# Arginines, Aromatics and an Acidic Edge: Redesigning a Minibinder Step by Step

The target was a DUF3489 domain-containing protein from Alphaproteobacteria.

Target sequence: MTTSEKKKASSKAAQKSPIKAGTKPNFKSKGPTRLDQLQELITREGGASISEMVEATGWQQHSVRGALAGALKKRGLAITSEKIEGVRRYQATAPAQ

Starting binder: SNAAAGLSPEEIARRVDAIIRAIKRMLRRVPDPEARRAIIRRWARYIYRRYGVDGVEEYLAAP

Predicted complex (target, then binder):
Amino acid sequence: MTTSEKKKASSKAAQKSPIKAGTKPNFKSKGPTRLDQLQELITREGGASISEMVEATGWQQHSVRGALAGALKKRGLAITSEKIEGVRRYQATAPAQ
Amino acid sequence: SNAAAGLSPEEIARRVDAIIRAIKRMLRRVPDPEARRAIIRRWARYIYRRYGVDGVEEYLAAP
């Protein structure tokens, strides 16, 4: 009989509380991401320059460049760029919706 | 047509021509026919809205 009659704060190690409740109660839903905003900009006619992407998202320039190099490409977008009227503009073909 | 305010017809043609050449370079990197058509349509609309020049799709599609 292994009953420590000390007042334990919690009972016997909570055997099997059904789920780590600490994950759900925080109804913190993800709002629309700035990544979605960037994807929309570079899918539109004319694409977008880094400056336009910075203005639309409020991100720093290096964060926009990081998204282009990583997260947006991981979404399966074919991103290309070309210098148009002296400004590099980025264009992606969005996957079929 | 509005972005062309103050530009001569020669300057507009020169700018549109440079854009067409740039998009043809981009298209050489885009093998998928549907993606190529989408790029052509998007940039033809960009040129029309910015400079009032219509009918560039055939130039964008030409070799």

Every structure and every binding outcome described here came out of a structure prediction model; none was measured in a laboratory.

## Step 1: Arg15 and Arg49

The first step paired two mutations, glutamate in place of Arg15 and tyrosine in place of Arg49. Against the current lead, which was still the starting design, the pair was predicted likely to lose on binding. Arg15, on the binder's first helix, had only grazed the target's Glu85. Arg49, on the second helix, had formed a salt bridge with the target's Glu45. The model could not settle on a placement for the double mutant, so there were no new contacts to read. One plausible reason is charge: both mutations took a positive side chain away from an acidic target residue. The two were not tested apart, and neither was carried forward.

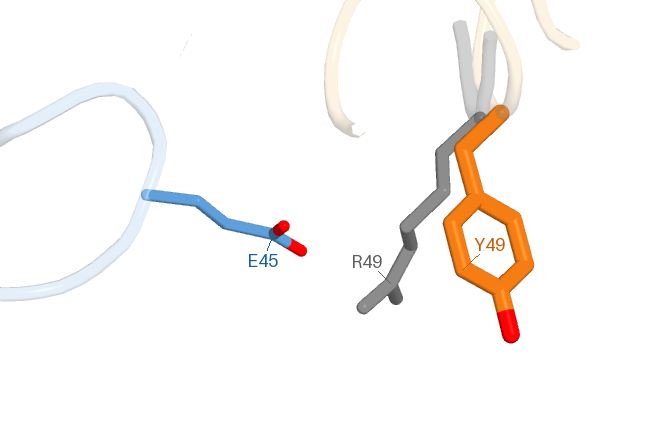
Tyrosine in place of Arg49, laid onto the earlier design's pose, near the target's Glu45; the old side chain is gray, the new one orange and the target blue. Each close-up shows one of several predicted models, with close polar atoms joined by dashes; only those that persist from model to model count as bonds in the text.

## Step 2: Arg42

Next came serine in place of Arg42, on the second helix. Predicted binding to the target, given this mutation, rose by a large margin. The arginine had lain against the target's Glu45, and its side chain had hydrogen-bonded to the backbone of the target's Thr43 and Ala92. The much shorter serine still touched Glu45, but its side chain now hydrogen-bonded to the backbone of Gly46 and to Gln91. It seems likely that a small polar group suited this close-set spot better than a long charged one. Serine at 42 was carried forward, and this design became the current lead.

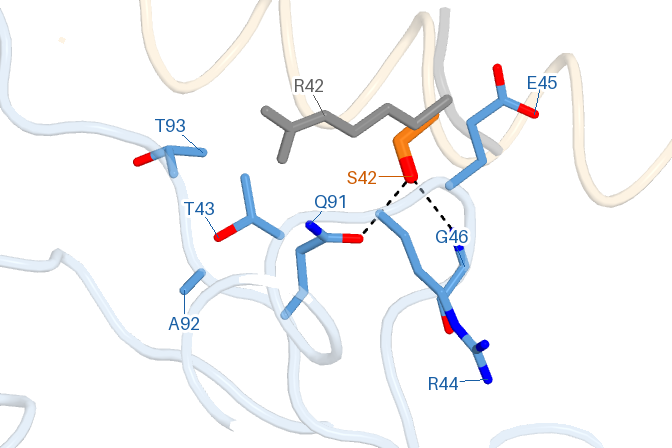
Serine in place of Arg42, with the target's Glu45, Gly46 and Gln91 among the residues drawn.

## Step 3: Trp43

The neighboring position came next, with histidine in place of Trp43. Set against the current lead, this variant was predicted to be far inferior in binding. The tryptophan had covered the target's Gly46, Ile84 and Arg89 and had hydrogen-bonded to Gln91. Histidine kept contact with Gly46 and Gln91 but lost Ile84, Arg89 and the hydrogen bond. There were gains nearby: the backbone of the binder's Ser42 bonded to the backbone of Gly46, and the binder's Tyr46 moved against Arg89. They evidently did not make up the difference. A likely reason is that histidine, smaller and more polar, was a poor partner for the greasy Ile84. Trp43 stayed.

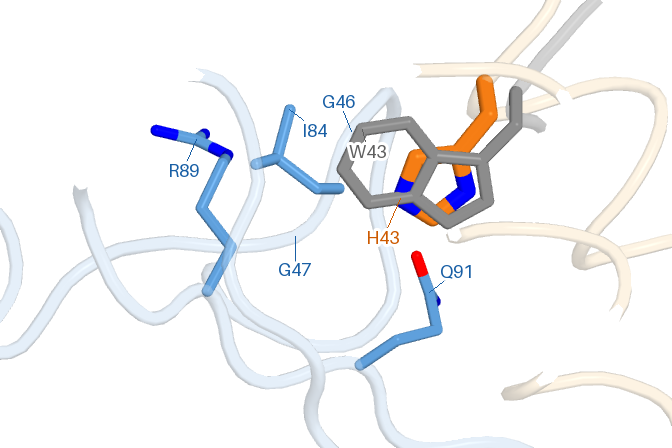
Histidine in place of Trp43, with the target's Gly46, Ile84, Arg89 and Gln91 among the residues drawn.

## Step 4: Ser42

Aspartate in place of Ser42 was worth a look, because it was predicted to impair binding to the target even though it is also small and polar. Aspartate kept the contact with the target's Glu45 and the hydrogen bond to Gln91. It lost serine's hydrogen bond to the backbone of Gly46. Elsewhere, the binder's Met26 came away from Gln91, and its Tyr46 came away from Gly46. The simplest inference is that a negative charge was unwelcome beside Glu45. The current lead kept its serine.

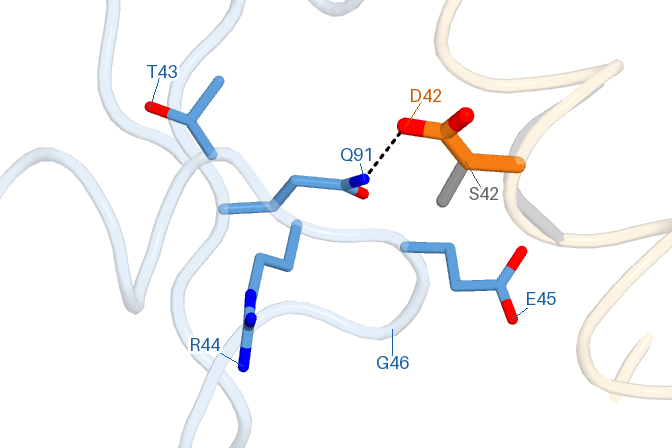
Aspartate in place of Ser42, with the old binder laid onto the new pose and the target's Glu45, Gly46 and Gln91 among the residues drawn.

## Step 5: Arg25

This step put threonine in place of Arg25, on the first helix. Against the current lead, the mutation was predicted likely to lose on binding. Arg25 had rested against the target's Glu82 and formed a salt bridge with it. Threonine, short and uncharged, made only glancing contact with the same glutamate. Losing the opposite charge probably accounts for the drop, and Arg25 was retained.

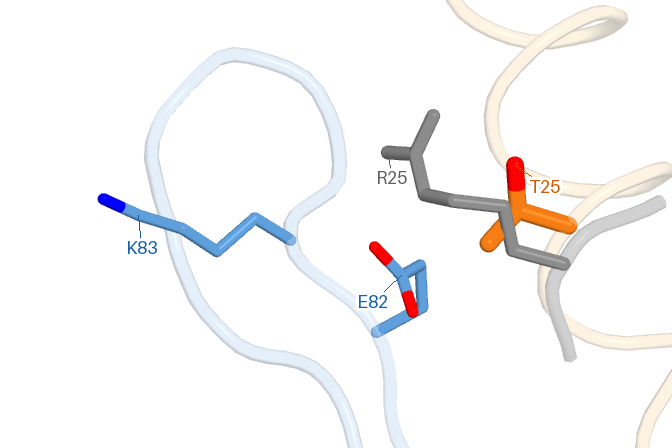
Threonine in place of Arg25, with the target's Glu82 and Lys83.

## Step 6: Ala35

On the second helix, lysine took the place of Ala35. Predicted binding to the target, given this mutation, dropped. Alanine had sat against the target's Thr93, and lysine sat against Thr93 too. The listed contacts therefore do not explain the loss. The current lead went on with alanine at 35.

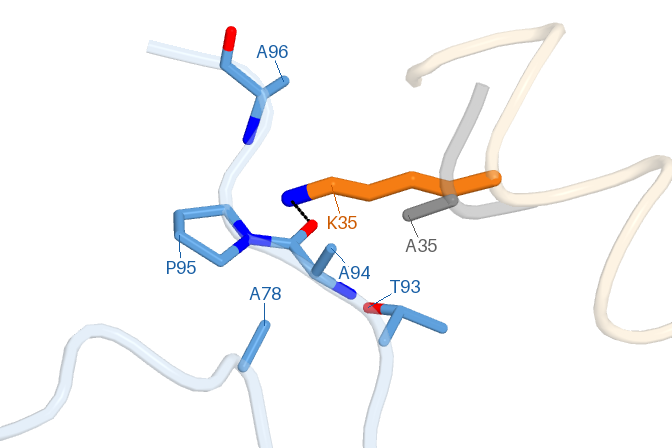
Lysine in place of Ala35, with the target's Thr93 and neighboring residues Ala78, Ala94, Pro95 and Ala96.

## Step 7: Arg25 again

Position 25 returned, now with isoleucine in place of the arginine. Set against the current lead, the variant was predicted to be inferior in binding. Unlike threonine, isoleucine kept a proper contact with the target's Glu82, but it could not form the salt bridge. Taken with step 5, this suggests that contact alone was not enough here and that the positive charge mattered. Arg25 stayed once more.

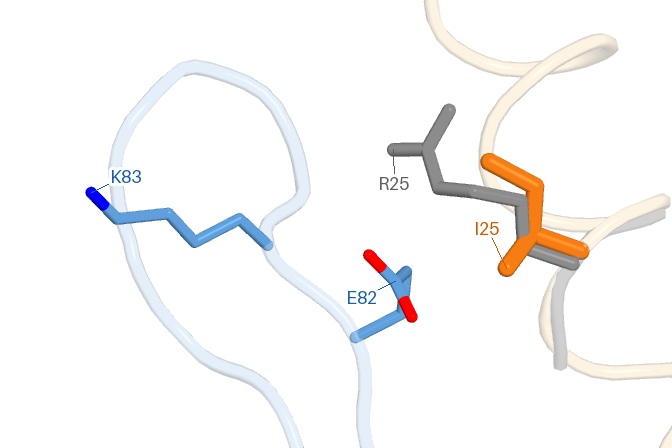
Isoleucine in place of Arg25, with the target's Glu82 and Lys83.

## Step 8: Ala38 and Trp43

Valine in place of Ala38, together with phenylalanine in place of Trp43, was worth a look, because the pair was predicted to impair binding to the target severely. Ala38, on the second helix, had made no lasting contact with the target. Trp43 had its contacts with Gly46, Ile84 and Arg89 and its hydrogen bond to Gln91. The model found no dependable placement for the variant, so the contacts cannot say which mutation did the harm. Both were dropped.

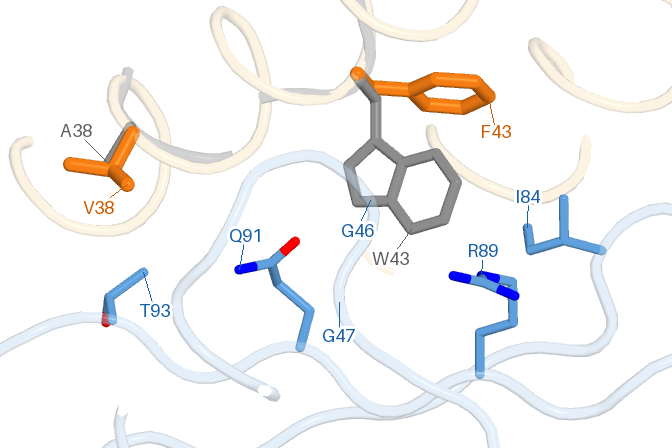
Phenylalanine in place of Trp43 and valine in place of Ala38, laid onto the earlier design's pose, with the target's Gly46, Ile84, Arg89, Gln91 and Thr93 among the residues drawn.

## Step 9: Ala22 and Ala35

Two alanines changed together: histidine in place of Ala22 on the first helix, and tyrosine in place of Ala35 on the second. Against the current lead, the pair was predicted likely to lose on binding, and by a wide margin. Ala22 had lightly brushed the target's Glu82, Lys83 and Ile84, while Ala35 had rested on Thr93. No reliable pose emerged for the variant. Both replacements were much larger than alanine, so crowding is a reasonable suspicion, though the step does not show at which position. The alanines remained.

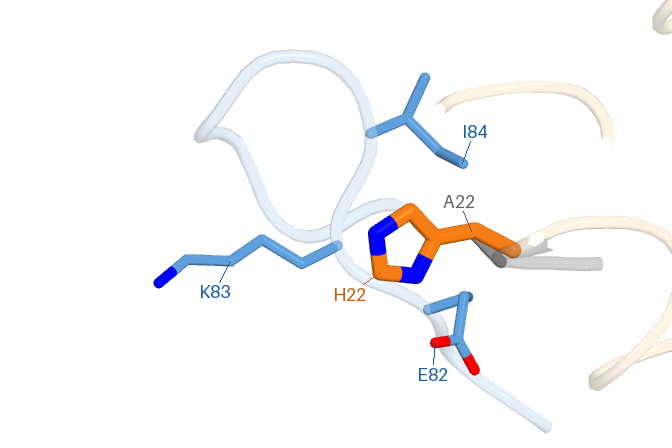
Histidine in place of Ala22, with the target's Glu82, Lys83 and Ile84.

## Step 10: Ile19 and Met26

Two nonpolar residues of the first helix were next, with arginine in place of Ile19 and histidine in place of Met26. Predicted binding to the target, given both mutations, dropped sharply. Ile19 had lain against the target's Ile84 and Glu85, and Met26 had covered Thr80, Ser81, Glu82 and Gln91. The model could not place the variant with any assurance. Swapping two greasy side chains for polar ones probably weakened this contact surface, but the share of each is unknown. The current lead was unchanged.

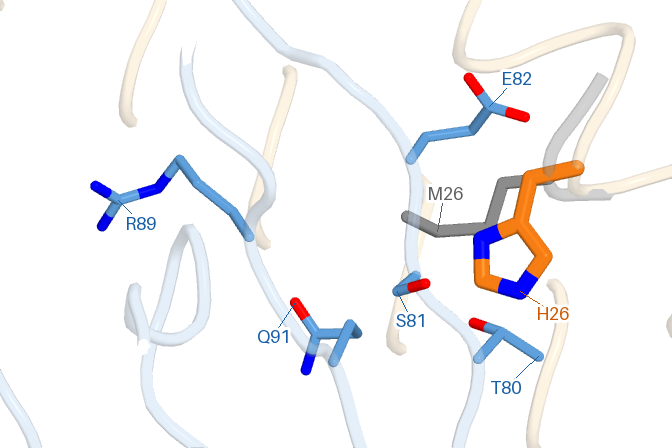
Histidine in place of Met26, laid onto the earlier design's pose, with the target's Thr80, Ser81, Glu82 and Gln91 among the residues drawn.

## Step 11: Ile23 and Arg29

This step combined methionine in place of Ile23 with serine in place of Arg29, both on the first helix. Set against the current lead, the variant was predicted to be far inferior in binding. Met23 actually made fuller contact with the target's Ile84 than Ile23 had. Arg29, however, had formed a salt bridge with Glu82, and its side chain had hydrogen-bonded to the backbone of Ser81. Ser29 merely grazed Thr80. The lost charge pairing is the likelier culprit, though the two mutations were never separated. Neither was kept.

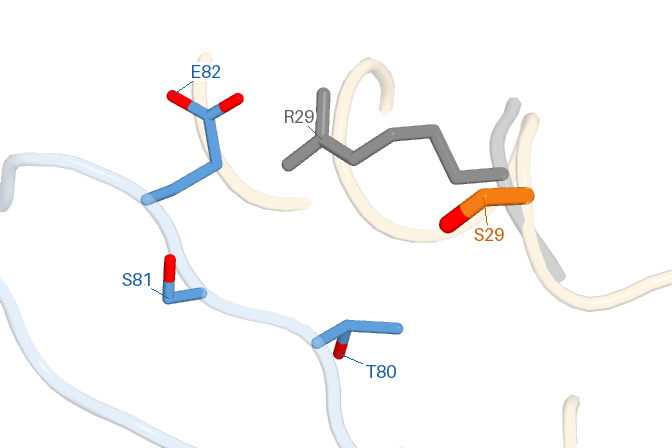
Serine in place of Arg29, with the target's Thr80, Ser81 and Glu82.

## Step 12: Arg45 and Arg50

Glutamate in place of Arg45, with serine in place of Arg50, was worth a look, because the pair was predicted to impair binding to the target. On the second helix, Arg45 had rested against the target's Glu45, and Arg50 had formed a salt bridge with Glu85. The new glutamate still touched the target's Glu45, but now with like charge facing like. Ser50 had no lasting contact at all. Both changes plausibly hurt by removing positive charge from an acidic surface. Both arginines were kept.

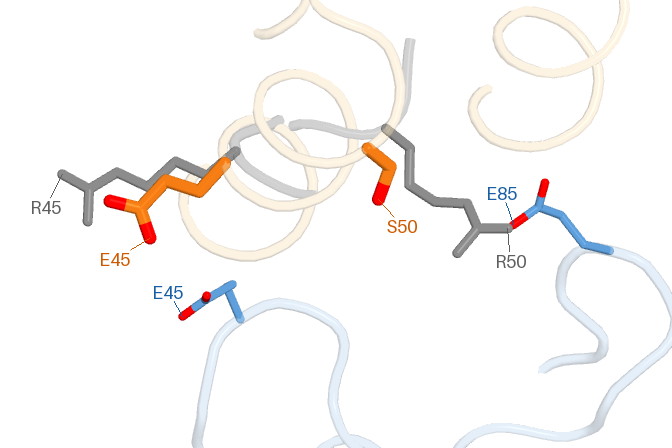
Glutamate in place of Arg45 and serine in place of Arg50, with the target's Glu45 and Glu85.

## Step 13: Arg15 and Ala38

Leucine in place of Arg15 was joined by glutamate in place of Ala38. Against the current lead, the pair was predicted likely to lose on binding, again heavily. Arg15 had only grazed the target's Glu85, and Ala38 had no steady partner. With no trustworthy pose for the variant, the contacts offer no explanation for so large a drop. The lead kept both original residues.

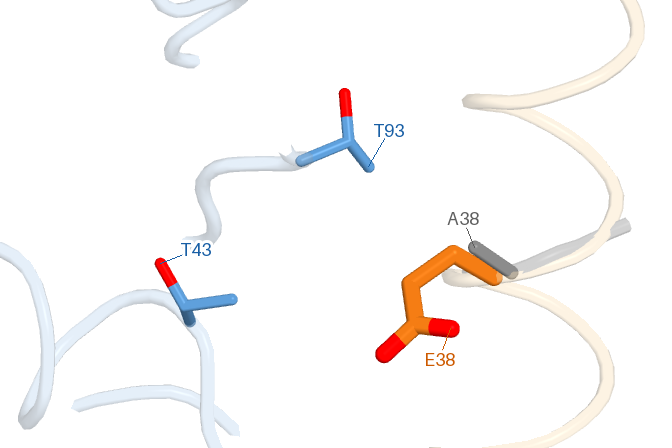
Glutamate in place of Ala38, laid onto the earlier design's pose, with the target's Thr43 and Thr93.

## Step 14: Ile23 and Trp43

Here threonine in place of Ile23 was combined with phenylalanine in place of Trp43. Predicted binding to the target, given the two mutations, rose. Thr23 brushed the target's Ile84 just as lightly as Ile23 had. Phe43 gave up tryptophan's contact with Arg89 and its hydrogen bond to Gln91, but still lay against Gly46, Ile84 and Gln91. The backbone of the binder's Ser42 now bonded to the backbone of Gly46, and the binder's Tyr46 reached Arg89.

Histidine at 43 had brought those same two neighboring gains in step 3 and still fared badly. A likely difference is that phenylalanine, being nonpolar, held on to Ile84. Even so, the pair was tested only as a pair. Both mutations were carried forward, in a new current lead.

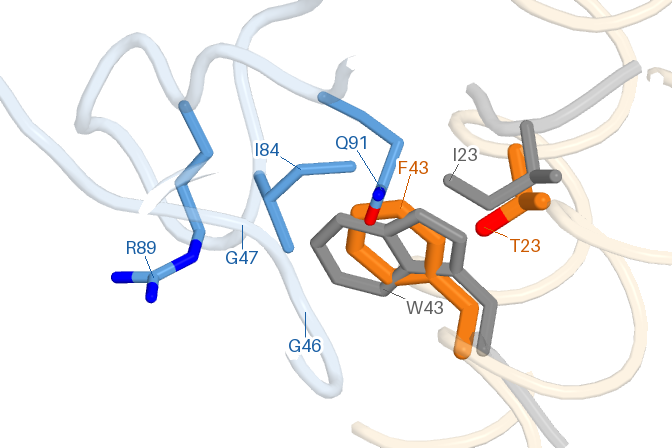
Phenylalanine in place of Trp43 and threonine in place of Ile23, with the target's Gly46, Ile84, Arg89 and Gln91 among the residues drawn.

## Step 15: Val30 and Ser42

Leucine in place of Val30, in the loop between the helices, came with tryptophan in place of Ser42. Set against the current lead, the variant was predicted to be far inferior in binding. Val30 had touched the target's Thr80. The Ser42 side chain had hydrogen-bonded to Gln91 and to the backbone of Arg44 and Gly46, alongside its own backbone's bond to Gly46. The model gave no firm pose for the variant. Tryptophan is far bulkier than serine and probably did not fit, but leucine's part cannot be ruled out. Serine and valine stayed.

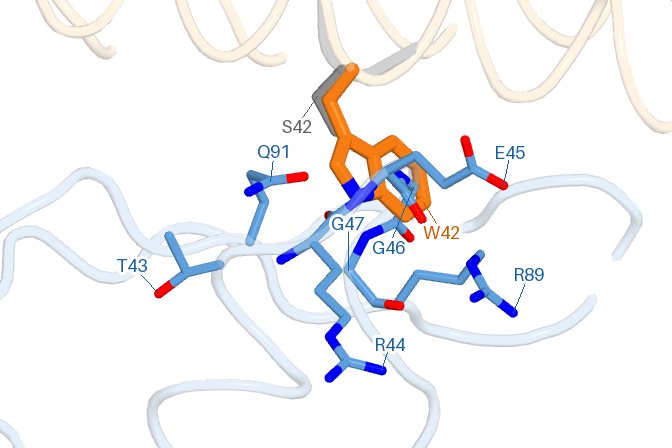
Tryptophan in place of Ser42, laid onto the earlier design's pose, with the target's Arg44, Glu45, Gly46 and Gln91 among the residues drawn.

## Step 16: Arg15

Tyrosine in place of Arg15, tried alone, was worth a look, because it was predicted to impair binding to the target badly. Tyr15 grazed the target's Glu85 much as the arginine had. Yet the whole pose shifted, and the binder's Ile19 and Tyr51 both lost their contact with Glu85. Losing a positive charge near that glutamate may have contributed, though the contacts do not show why the shift occurred. Arg15 was kept.

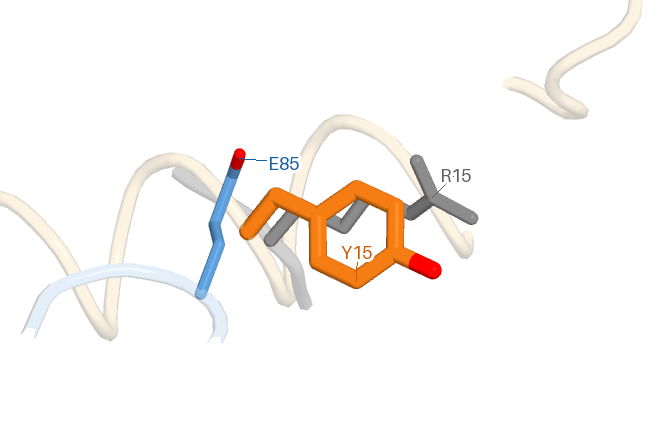
Tyrosine in place of Arg15, with the target's Glu85.

## Step 17: Arg25 and Ile39

Leucine in place of Arg25 was paired with alanine in place of Ile39. Against the current lead, the pair was predicted likely to lose on binding by a large margin. Arg25 had its salt bridge with the target's Glu82, and Ile39, on the second helix, had lain against Thr93. No dependable pose came back. Leucine, like threonine and isoleucine before it, could not replace the arginine's charge. Trimming Ile39 may have added to the damage. Neither mutation was adopted.

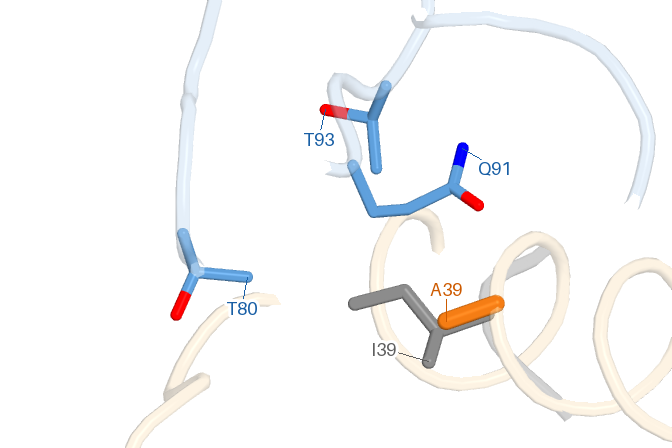
Alanine in place of Ile39, laid onto the earlier design's pose, with the target's Thr80, Gln91 and Thr93.

## Where the design ended up

The best design overall was the lead from step 14, which carried serine at 42, threonine at 23 and phenylalanine at 43. It was predicted to bind far better than the starting design.

Final binder: SNAAAGLSPEEIARRVDAIIRATKRMLRRVPDPEARRAIIRSFARYIYRRYGVDGVEEYLAAP

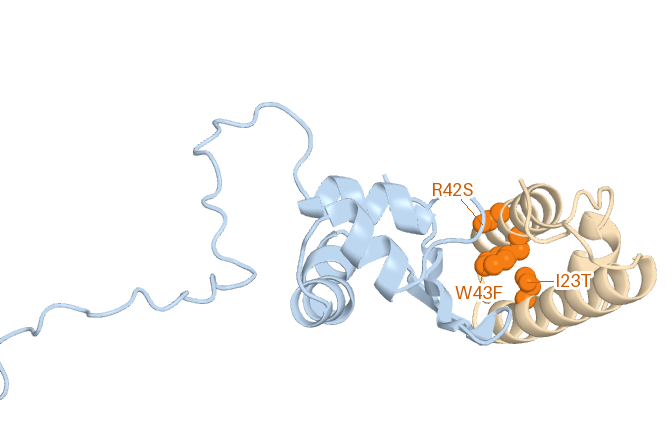
The whole final complex, with the target in pale blue, the binder in pale orange and the side chains that differ from the start as orange spheres.

## What this target wants from a binder

The predictions favor a binder that meets this target's acidic residues with positive charge. Arg25 is the best-supported case: two uncharged replacements each lost on their own, and a third lost in a pair. Arg29, Arg45, Arg49 and Arg50 also face the target's glutamates, and every mutation there lost, though always with a partner. Arg15 touches little, yet tyrosine alone was costly there, so it is best left as it is.

Position 42 favors a small, uncharged polar side chain. Serine beat arginine and aspartate in single mutations, and tryptophan failed in a pair. Position 43 favors an aromatic, nonpolar side chain that covers the target's Ile84. Histidine fell well short, while phenylalanine did well beside Thr23 and poorly beside Val38, so its surroundings seem to matter.

Ile19, Met26, Val30 and Ile39 supply nonpolar contact, and the predictions favor keeping them, with the caution that each was changed only alongside another residue. Ala35 is best left small, since lysine alone lost there and tyrosine lost in a pair. Ala22 and Ala38 look similar, on paired evidence only. Above all, the predictions advise against placing negative charge near the target's Glu45, and against giving up an arginine's salt bridge for mere contact.